A tryptophan on a helix gives this site its character, offering a binder a broad aromatic surface. The target is a DUF982 domain-containing protein from the Rhizobium/Agrobacterium group, and the binder is a nanobody. All structures and binding effects described here are computed estimates, still to be tested by experiment.

Target sequence: MTDEKPWKRPLTIAIGSVKYVVKSARDAAWLLADKWPVLTGDAFVRALKACAAVMEGKRGGGHARQALIAAARDANLQIEG

Starting nanobody: QVQLVESGGGLVQAGGSLRLSCAVSGRTSNILNLGWFRQAPGKEREFVATIIVIVNLPLYADSVKGRFTISRDTAKNMVFLQMNSLKIEDTALYYCAVRRLSTTTGFSNPANYNYWGQGTQVTVSS

Folding the sequences together gives this model.
Amino acid sequence: MTDEKPWKRPLTIAIGSVKYVVKSARDAAWLLADKWPVLTGDAFVRALKACAAVMEGKRGGGHARQALIAAARDANLQIEG
Amino acid sequence: QVQLVESGGGLVQAGGSLRLSCAVSGRTSNILNLGWFRQAPGKEREFVATIIVIVNLPLYADSVKGRFTISRDTAKNMVFLQMNSLKIEDTALYYCAVRRLSTTTGFSNPANYNYWGQGTQVTVSS
Repeated sequence: MTDEKPWKRPLTIAIGSVKYVVKSARDAAWLLADKWPVLTGDAFVRALKACAAVMEGKRGGGHARQALIAAARDANLQIEG
Repeated sequence: QVQLVESGGGLVQAGGSLRLSCAVSGRTSNILNLGWFRQAPGKEREFVATIIVIVNLPLYADSVKGRFTISRDTAKNMVFLQMNSLKIEDTALYYCAVRRLSTTTGFSNPANYNYWGQGTQVTVSS
């Protein structure tokens, strides 16, 4: 919880039996790098790049949020929020 | 096969700074991330910081965020850890480690790392 700009609408993503609440680009990057079931593919890489861009101040937080949704769908993960 | 050599450790006063280096050599294809871990006597090896290679994205353990900065020189295959505002609690053997792109997840879990350096000692005194 150290990202400067938490999202107004957090995402909840189920990976295995665990639900992760993602509130920021930093949370998203951590989840992608630490817990993601698929560590390759265009959607995964685009999501990491989107998180990096937001954390560098080059994009708004919605950019990372949308990219994370796309990566979760590509990996057949359940998304809420 | 990857070889890692850490350097830059030493004795430093609390509040001081040190810069650690990690020289990476060998077959560096398919590296997912490079990271720093530390181990104090009698404790488990714990995650400190990493860089996710394909996007050059740093991530930090909460205990060091704001004080430590990880960076890399991709042309020279070097990874650095700038440690500022050092505390006695930062005293540990610091390891550089590499995780290859694979089916294994969890950059914060030392068991998922294929290659380790031998470590460089950081000792912080009051």

Numbering runs sequentially along each chain. The tryptophan is the target's Trp30. Near it lie Arg26, Ala33, Asp34 and Lys35, and a greasy patch formed by Phe44, Val45, Leu48, Ala52 and Met55. In the starting model, the nanobody's CDR2 covered much of the greasy patch, while its CDR3 ran past Asp34 towards the loop at Leu39. Each variant below was compared with the running best, which at first was the starting nanobody.

## Variant 1: positions 59 and 102

This variant put proline in place of Leu59 and leucine in place of Ser102. In CDR2, Leu59 packed against the target's Ala29 and Trp30; in CDR3, Ser102 only grazed Leu39. Predicted binding was greatly reduced, and the running best stayed. Neither new side chain could be placed reliably, so the contacts do not explain the result. Proline's rigidity may have disturbed CDR2.

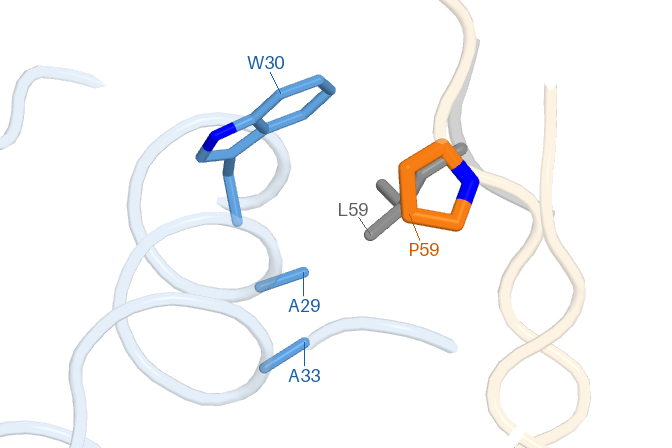
Proline in place of Leu59, with the target's Ala29, Trp30 and Ala33. Here and below, any dashes link polar atoms that lie close in one sampled model; the discussion ignores those that don't recur across predictions.

## Variant 2: positions 32 and 107

The edits were phenylalanine in place of Leu32 in CDR1 and tyrosine in place of Phe107 in CDR3. Leu32 lightly touched the target's Leu39. Phe107 packed on Trp30, Ala33 and Asp34, and its backbone hydrogen-bonded to Asp34. The variant was set aside with predicted binding reduced. Tyr107 kept all the old contacts and Phe32 gained Leu39, Phe44 and Leu48, but Phe47 and Leu59 lost packing elsewhere, which may have outweighed the gain.

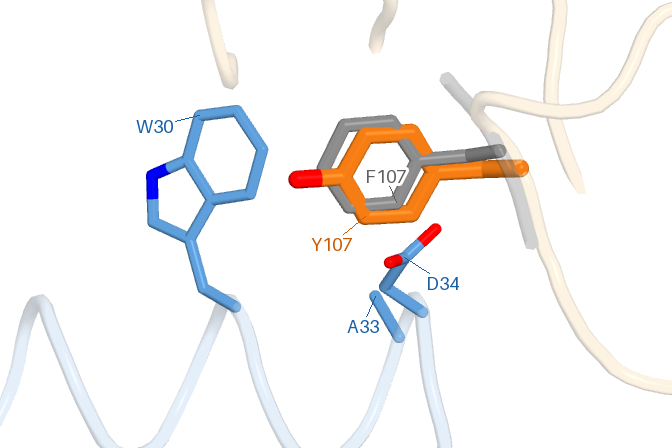
Tyrosine in place of Phe107, with the target's Trp30, Ala33 and Asp34.

## Variant 3: positions 57 and 107

Here threonine stood in place of Leu57, a CDR2 residue packed on the target's Ala52 and Met55, and methionine in place of Phe107, still against Trp30, Ala33 and Asp34. The model again gave reduced predicted binding, so neither edit was kept. No dependable position emerged for either new side chain. Threonine is smaller and more polar than leucine, a plausible handicap beside Ala52 and Met55.

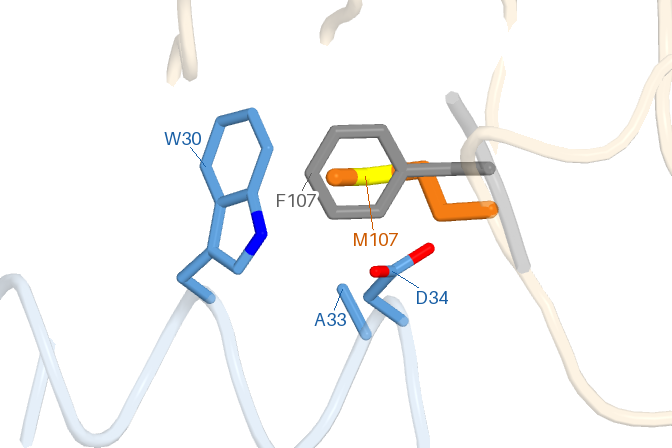
Methionine in place of Phe107, with the target's Trp30, Ala33 and Asp34.

## Variant 4: positions 100 and 107

Valine went in place of Arg100, which had no steady contact with the target, and isoleucine in place of Phe107, with its packing on Trp30, Ala33 and Asp34. Predicted binding was greatly improved, and both edits were carried forward. Ile107 kept the packing and the backbone bond to Asp34, and added a backbone pairing with Ala33. Gly106 also paired with Ala33. A compact greasy side chain may have let CDR3 settle closer, though the share owed to Val100 is unknown.

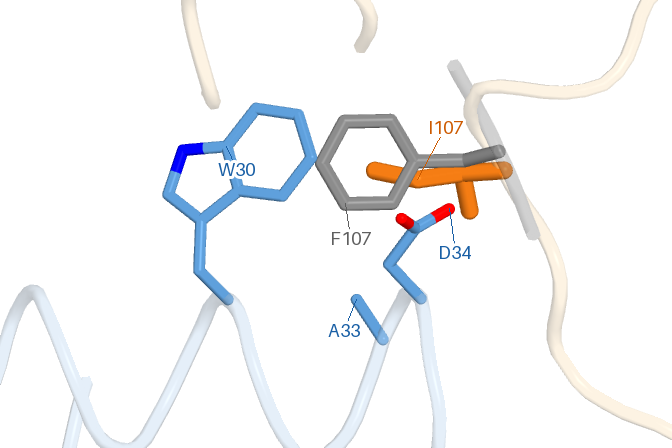
Isoleucine in place of Phe107, with the target's Trp30, Ala33 and Asp34.

## Variant 5: positions 57 and 101

Aspartate replaced Leu57, which packed on the target's Ala52 and Met55, and phenylalanine replaced Leu101, a CDR3 residue without steady contact. Against the running best, predicted binding was reduced, and the edits were dropped. The pose shifted. Asp57 formed a salt bridge with Arg26 and a hydrogen bond to Trp30, and Phe101 reached Phe44. Greasy contacts by Phe47, Ile54 and Val55 were lost in exchange, perhaps at too high a price.

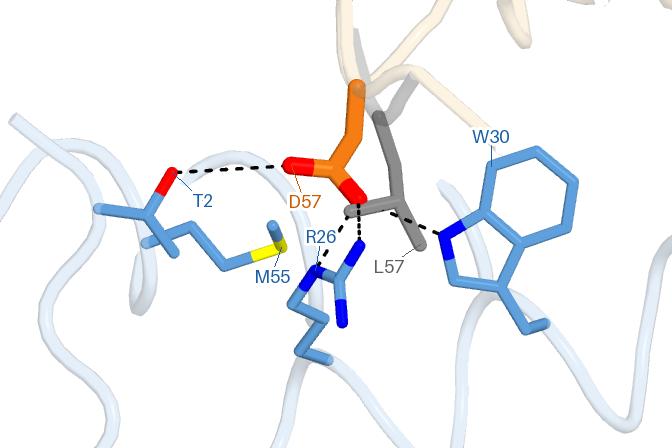
Aspartate in place of Leu57, with the target's Thr2, Arg26, Trp30 and Met55.

## Variant 6: positions 102 and 106

Ser102, lightly touching the target's Leu39, became aspartate, and Gly106, whose backbone paired with Ala33 and Asp34, became arginine. The outcome was reduced predicted binding, and the running best stood. Arg106 packed on Asp34, an apparently suitable charge match, but the backbone pairings of residues 106 and 107 with Ala33 were gone. The bulk of arginine probably kept the loop from lying as close as glycine allowed.

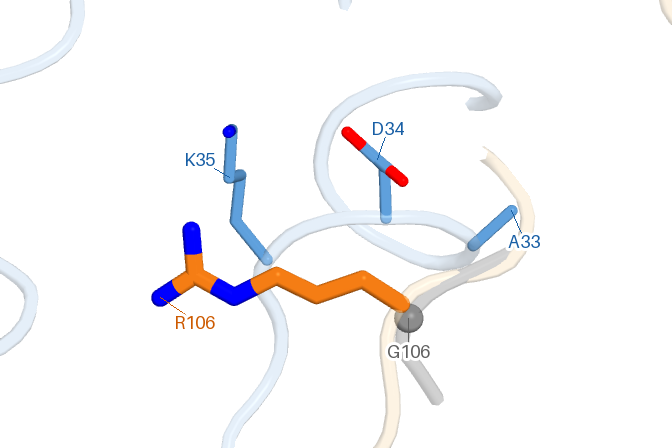
Arginine in place of Gly106, with the target's Ala33, Asp34 and Lys35.

## Variant 7: positions 103 and 106

The edits were valine in place of Thr103, which brushed the target's Pro37 and Leu39, and leucine in place of Gly106, with its backbone pairings to Ala33 and Asp34. This time predicted binding was greatly reduced, and neither edit was retained. Leu106 packed on Lys35, but both of its backbone pairings disappeared, as did Ile107's with Ala33. Side-chain bulk at 106 is again a likely cause.

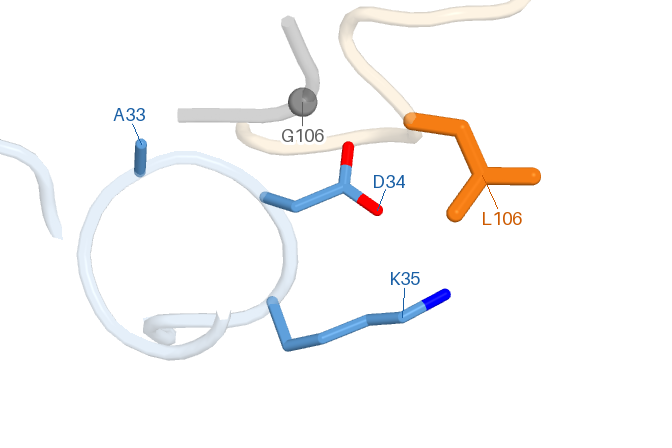
Leucine in place of Gly106, with the target's Ala33, Asp34 and Lys35.

## Variant 8: positions 54 and 108

Glutamine took the place of Ile54, packed on the target's Val45, and glutamate the place of Ser108, which hydrogen-bonded to Asp34 through both backbone and side chain. The running best survived, as predicted binding was greatly reduced. Gln54 made only light contacts in the greasy patch. Glu108 packed on Trp30 but lost both bonds to Asp34, plausibly because the two acids repel.

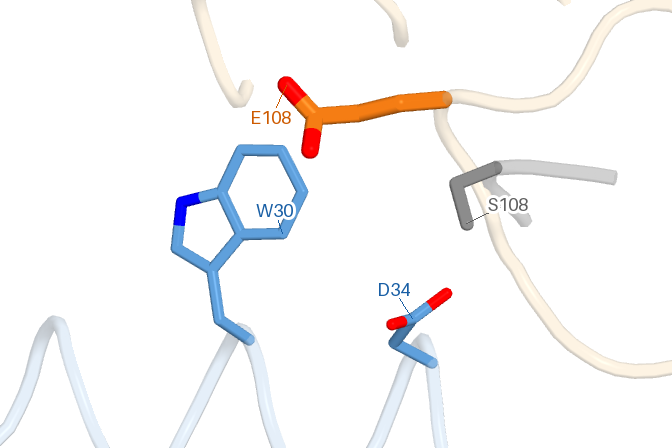
Glutamate in place of Ser108, with the target's Trp30 and Asp34.

## Variant 9: positions 32 and 107

Lysine was placed in place of Leu32, a light neighbour of the target's Leu39, and leucine in place of Ile107, which packed on Trp30, Ala33 and Asp34 and made backbone bonds to the last two. Predicted binding came out greatly reduced, so Leu32 and Ile107 stayed. Lys32 found no steady partner. Leu107 kept Trp30 and the Asp34 bond but lost the pairing with Ala33; its differently branched side chain may fit less well.

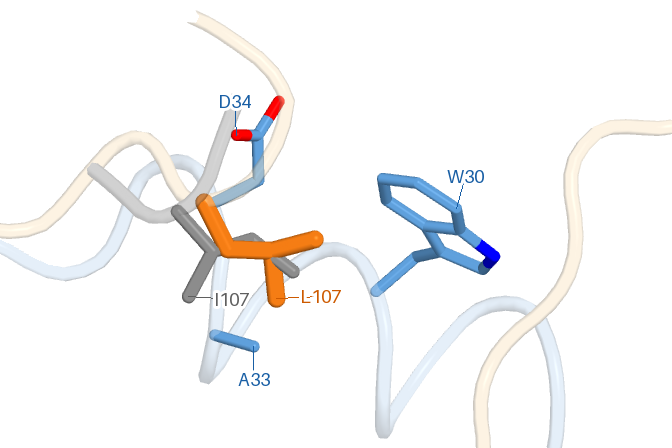
Leucine in place of Ile107, with the target's Trp30, Ala33 and Asp34.

## Variant 10: positions 102 and 108

This variant carried isoleucine in place of Ser102, near the target's Leu39, and aspartate in place of Ser108, with its two kinds of hydrogen bond to Asp34. It was not adopted: predicted binding was greatly reduced. Asp108 now sat near Asp34 with the same negative charge and without the bonds, so repulsion is a reasonable inference. Thr105 also lost contacts with Ala33, Trp36 and Leu39.

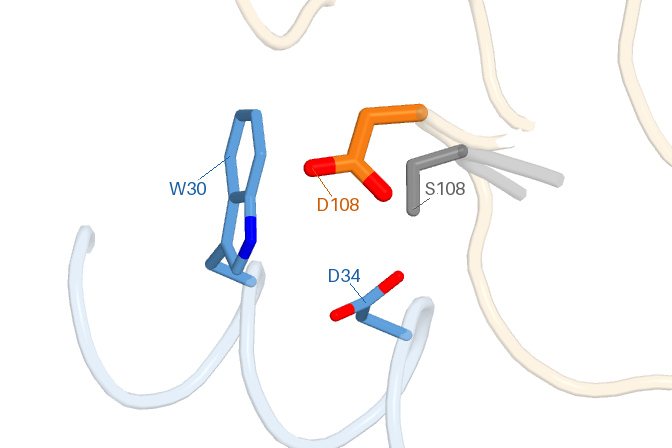
Aspartate in place of Ser108, with the target's Trp30 and Asp34.

## Variant 11: positions 52, 57, 102 and 103

Four edits came together: leucine in place of Ile52, aspartate in place of Leu57, glycine in place of Ser102 and serine in place of Thr103. Ile52 had brushed the target's Ala33 and Leu48, Leu57 packed on Ala52 and Met55, and the two CDR3 residues only skimmed the Leu39 loop. Predicted binding was improved, and all four became part of the running best. The pose shifted. Leu52 packed on Ala29, Trp30 and Ala33, Asp57 bridged to Arg26, and Gly102 paired backbone to backbone with Leu39. Asp57 had made the same bridge in a losing variant, so the gain probably depended on its companions too.

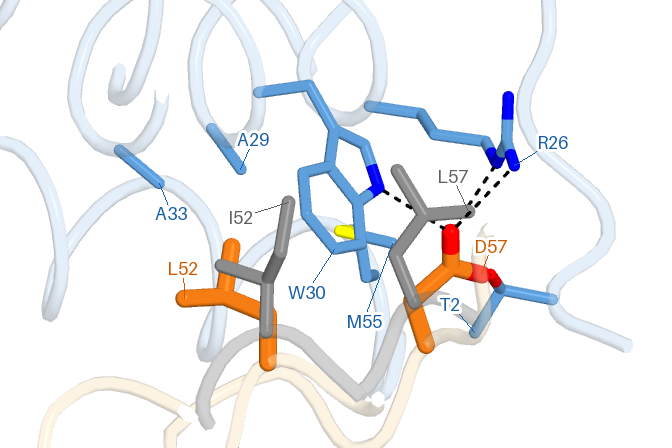
Leucine in place of Ile52 and aspartate in place of Leu57, with the target's Arg26, Ala29, Trp30, Ala33 and Met55.

## Variant 12: positions 57 and 105

Tyrosine was tried in place of both Asp57, bridged to the target's Arg26, and Thr105, whose side chain bonded to the backbone of Asp34, Lys35 and Trp36 and packed on Lys35 and Leu39. The result was greatly reduced predicted binding, and both originals remained. Neither tyrosine had a trustworthy placement. The loss of negative charge beside Arg26 may have contributed.

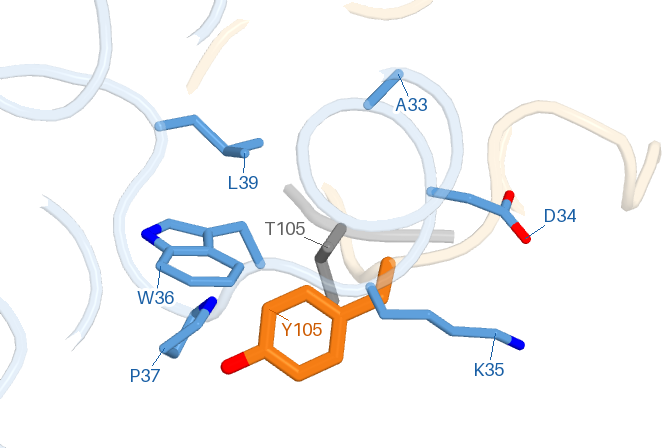
Tyrosine in place of Thr105, with the target's Ala33, Asp34, Lys35, Trp36 and Leu39.

## Variant 13: positions 51 and 52

Valine in place of Ile51, which lightly touched the target's Trp30, was joined by phenylalanine in place of Leu52, packed on Ala29, Trp30 and Ala33. Predicted binding was again greatly reduced, leaving the running best as it was. Phe52 kept the old contacts and added Leu48. Packing by Thr50 and Val55 and the Pro58 bond to Arg26 were lost, so the larger ring may have pushed its neighbours away.

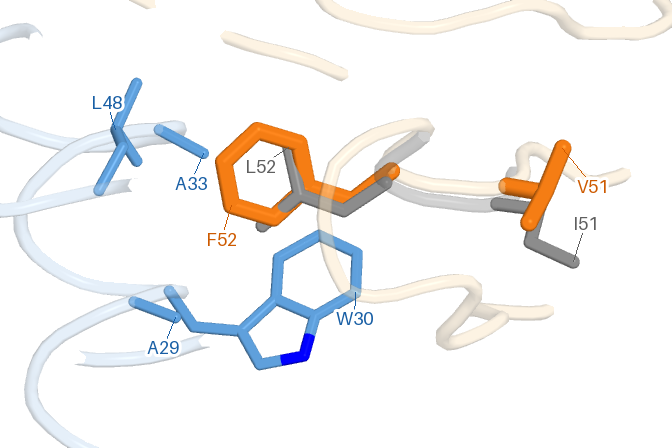
Phenylalanine in place of Leu52 and valine in place of Ile51, with the target's Ala29, Trp30, Ala33 and Leu48.

## Variant 14: positions 54, 101, 104 and 106

The edits were tryptophan in place of Ile54, tyrosine in place of Leu101, methionine in place of Thr104 and lysine in place of Gly106. Ile54 packed on the target's Leu48 and Lys49, Leu101 on Phe44 and Val45; Thr104 grazed Leu39, and Gly106 paired with Asp34. Together they gave reduced predicted binding and went no further. Most of these contacts survived, and Trp54 gained Val45 while losing Lys49. The contacts offer no clear culprit.

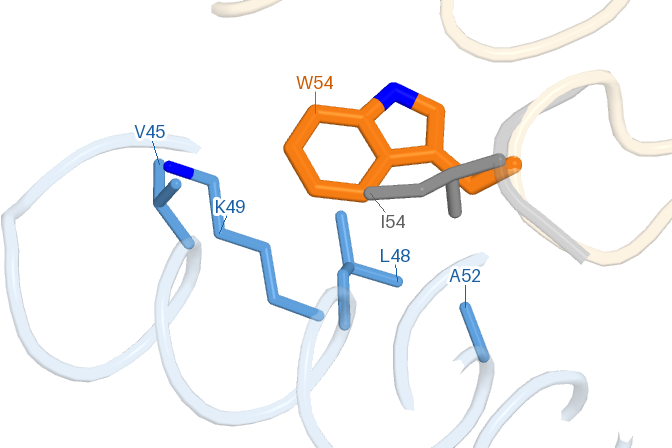
Tryptophan in place of Ile54, with the target's Val45, Leu48, Lys49 and Ala52.

## Variant 15: positions 57 and 59

Asparagine replaced Asp57, the salt-bridge partner of the target's Arg26, and histidine replaced Leu59, packed on Trp30. With predicted binding greatly reduced, the pair was rejected. Asn57 still hydrogen-bonded to Arg26 and Trp30, and His59 still packed on Trp30. What vanished was the negative charge at 57, and with it the salt bridge, a likely part of the loss.

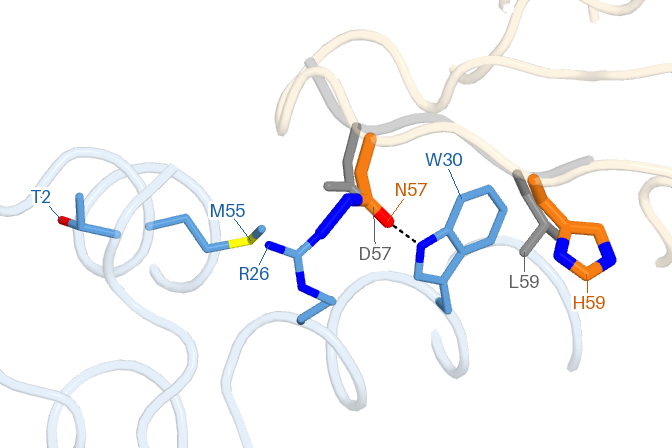
Asparagine in place of Asp57 and histidine in place of Leu59, with the target's Arg26, Trp30 and Met55.

## Variant 16: positions 50 and 103

Isoleucine was put in place of Thr50, packed on the target's Trp30, and glycine in place of Ser103, near Leu39. Neither was carried forward, since predicted binding was reduced. Both residues kept their contacts, but Pro58 lost its backbone bond to Arg26 and Thr105 its packing on Leu39. Why these edits had that effect is not evident from the model.

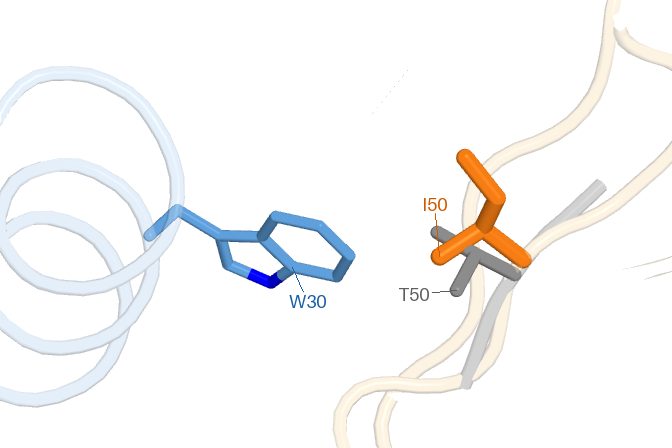
Isoleucine in place of Thr50, with the target's Trp30.

## Variant 17: positions 57 and 59

Glutamate was introduced in place of both Asp57, bridged to the target's Arg26, and Leu59, packed on Trp30. The running best held its place, as predicted binding was reduced. Both glutamates formed salt bridges with Arg26 and packed on Trp30. The extra bridge did not pay off, perhaps because two neighbouring acids repel each other.

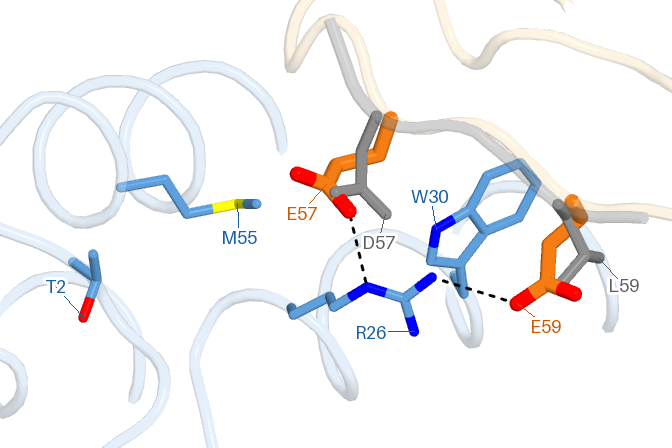
Glutamate in place of Asp57 and Leu59, with the target's Arg26, Trp30 and Met55.

## Variant 18: positions 59 and 101

Lysine came in place of Leu59, packed on the target's Trp30, and phenylalanine in place of Leu101, packed on Phe44 and Val45. Predicted binding was improved, and both edits joined the running best. Phe101 added Leu48 to its contacts, as suits a larger aromatic side chain in a greasy patch. Lys59 still packed on Trp30 but sat near the like-charged Arg26, so its own contribution is uncertain.

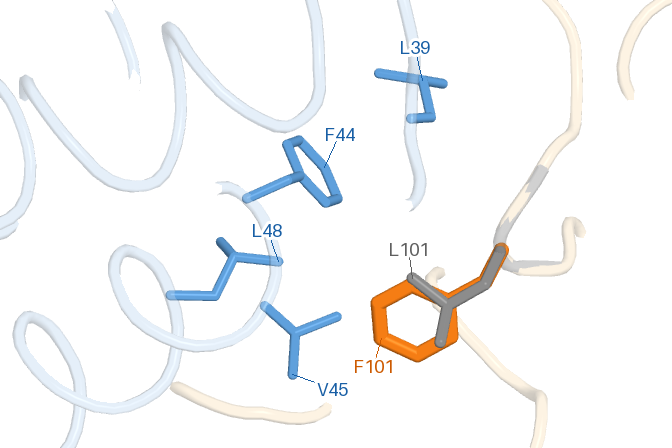
Phenylalanine in place of Leu101, with the target's Leu39, Phe44, Val45 and Leu48.

## Variant 19: positions 33 and 102

Tyrosine replaced Asn33, a CDR1 residue lightly touching the target's Trp30, and serine replaced Gly102, paired backbone to backbone with Leu39. Predicted binding was greatly reduced, and the edits were not kept. Ser102 retained its pairing, and Tyr33 packed on Ala33, but Arg99 lost its bond to Ala33's backbone. Crowding by the bulkier tyrosine is one possible reason.

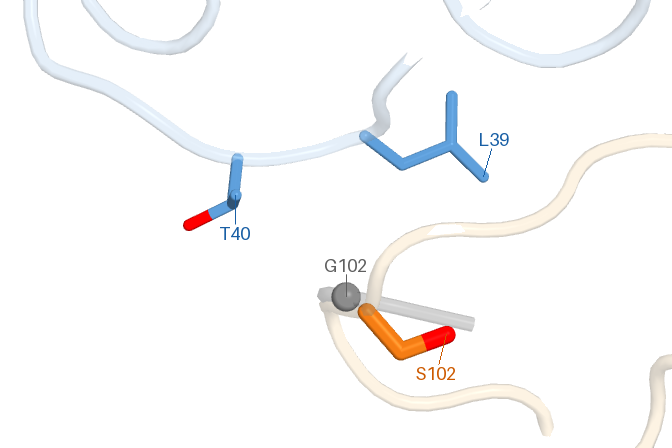
Serine in place of Gly102, with the target's Leu39 and Thr40.

## Overall best

The best design was variant 18, with predicted binding greatly improved over the starting nanobody. It combined the edits of variants 4, 11 and 18.

Final nanobody: QVQLVESGGGLVQAGGSLRLSCAVSGRTSNILNLGWFRQAPGKEREFVATILVIVNDPKYADSVKGRFTISRDTAKNMVFLQMNSLKIEDTALYYCAVRVFGSTTGISNPANYNYWGQGTQVTVSS

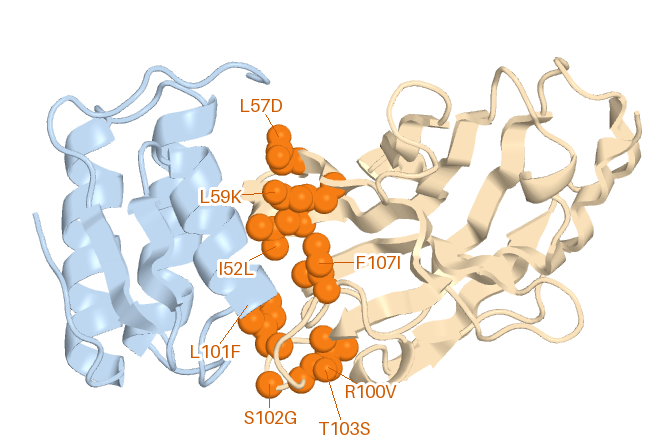
The whole final complex, target pale blue and binder pale orange, with side chains that differ from the start as orange spheres.

## What this target wants from a binder

The predictions favored a greasy CDR2 face around Trp30, with leucine at 52 and isoleucine at 54. Phenylalanine at 52, and glutamine or tryptophan at 54, appeared only in losing combinations. Position 57 favored aspartate beside Arg26, though only in the right company; asparagine, glutamate and tyrosine there all came with losses. At 59, lysine was in the best design, while proline, histidine and glutamate were in weaker ones. Charge alone does not explain that pattern.

In CDR3, isoleucine was the favored residue at 107, ahead of phenylalanine, tyrosine, methionine and leucine in the combinations tried. Position 106 favored glycine, whose backbone could pair with the target; arginine, leucine and lysine all accompanied reduced predicted binding. Serine at 108 suited Asp34, and acids there are best avoided. Phenylalanine at 101 suited the patch of Phe44, Val45 and Leu48, but it too had failed in an earlier combination. Small residues served best at 102, where leucine, isoleucine and aspartate all featured in losing variants. Most edits were tested in groups, so these preferences are leads to test one at a time.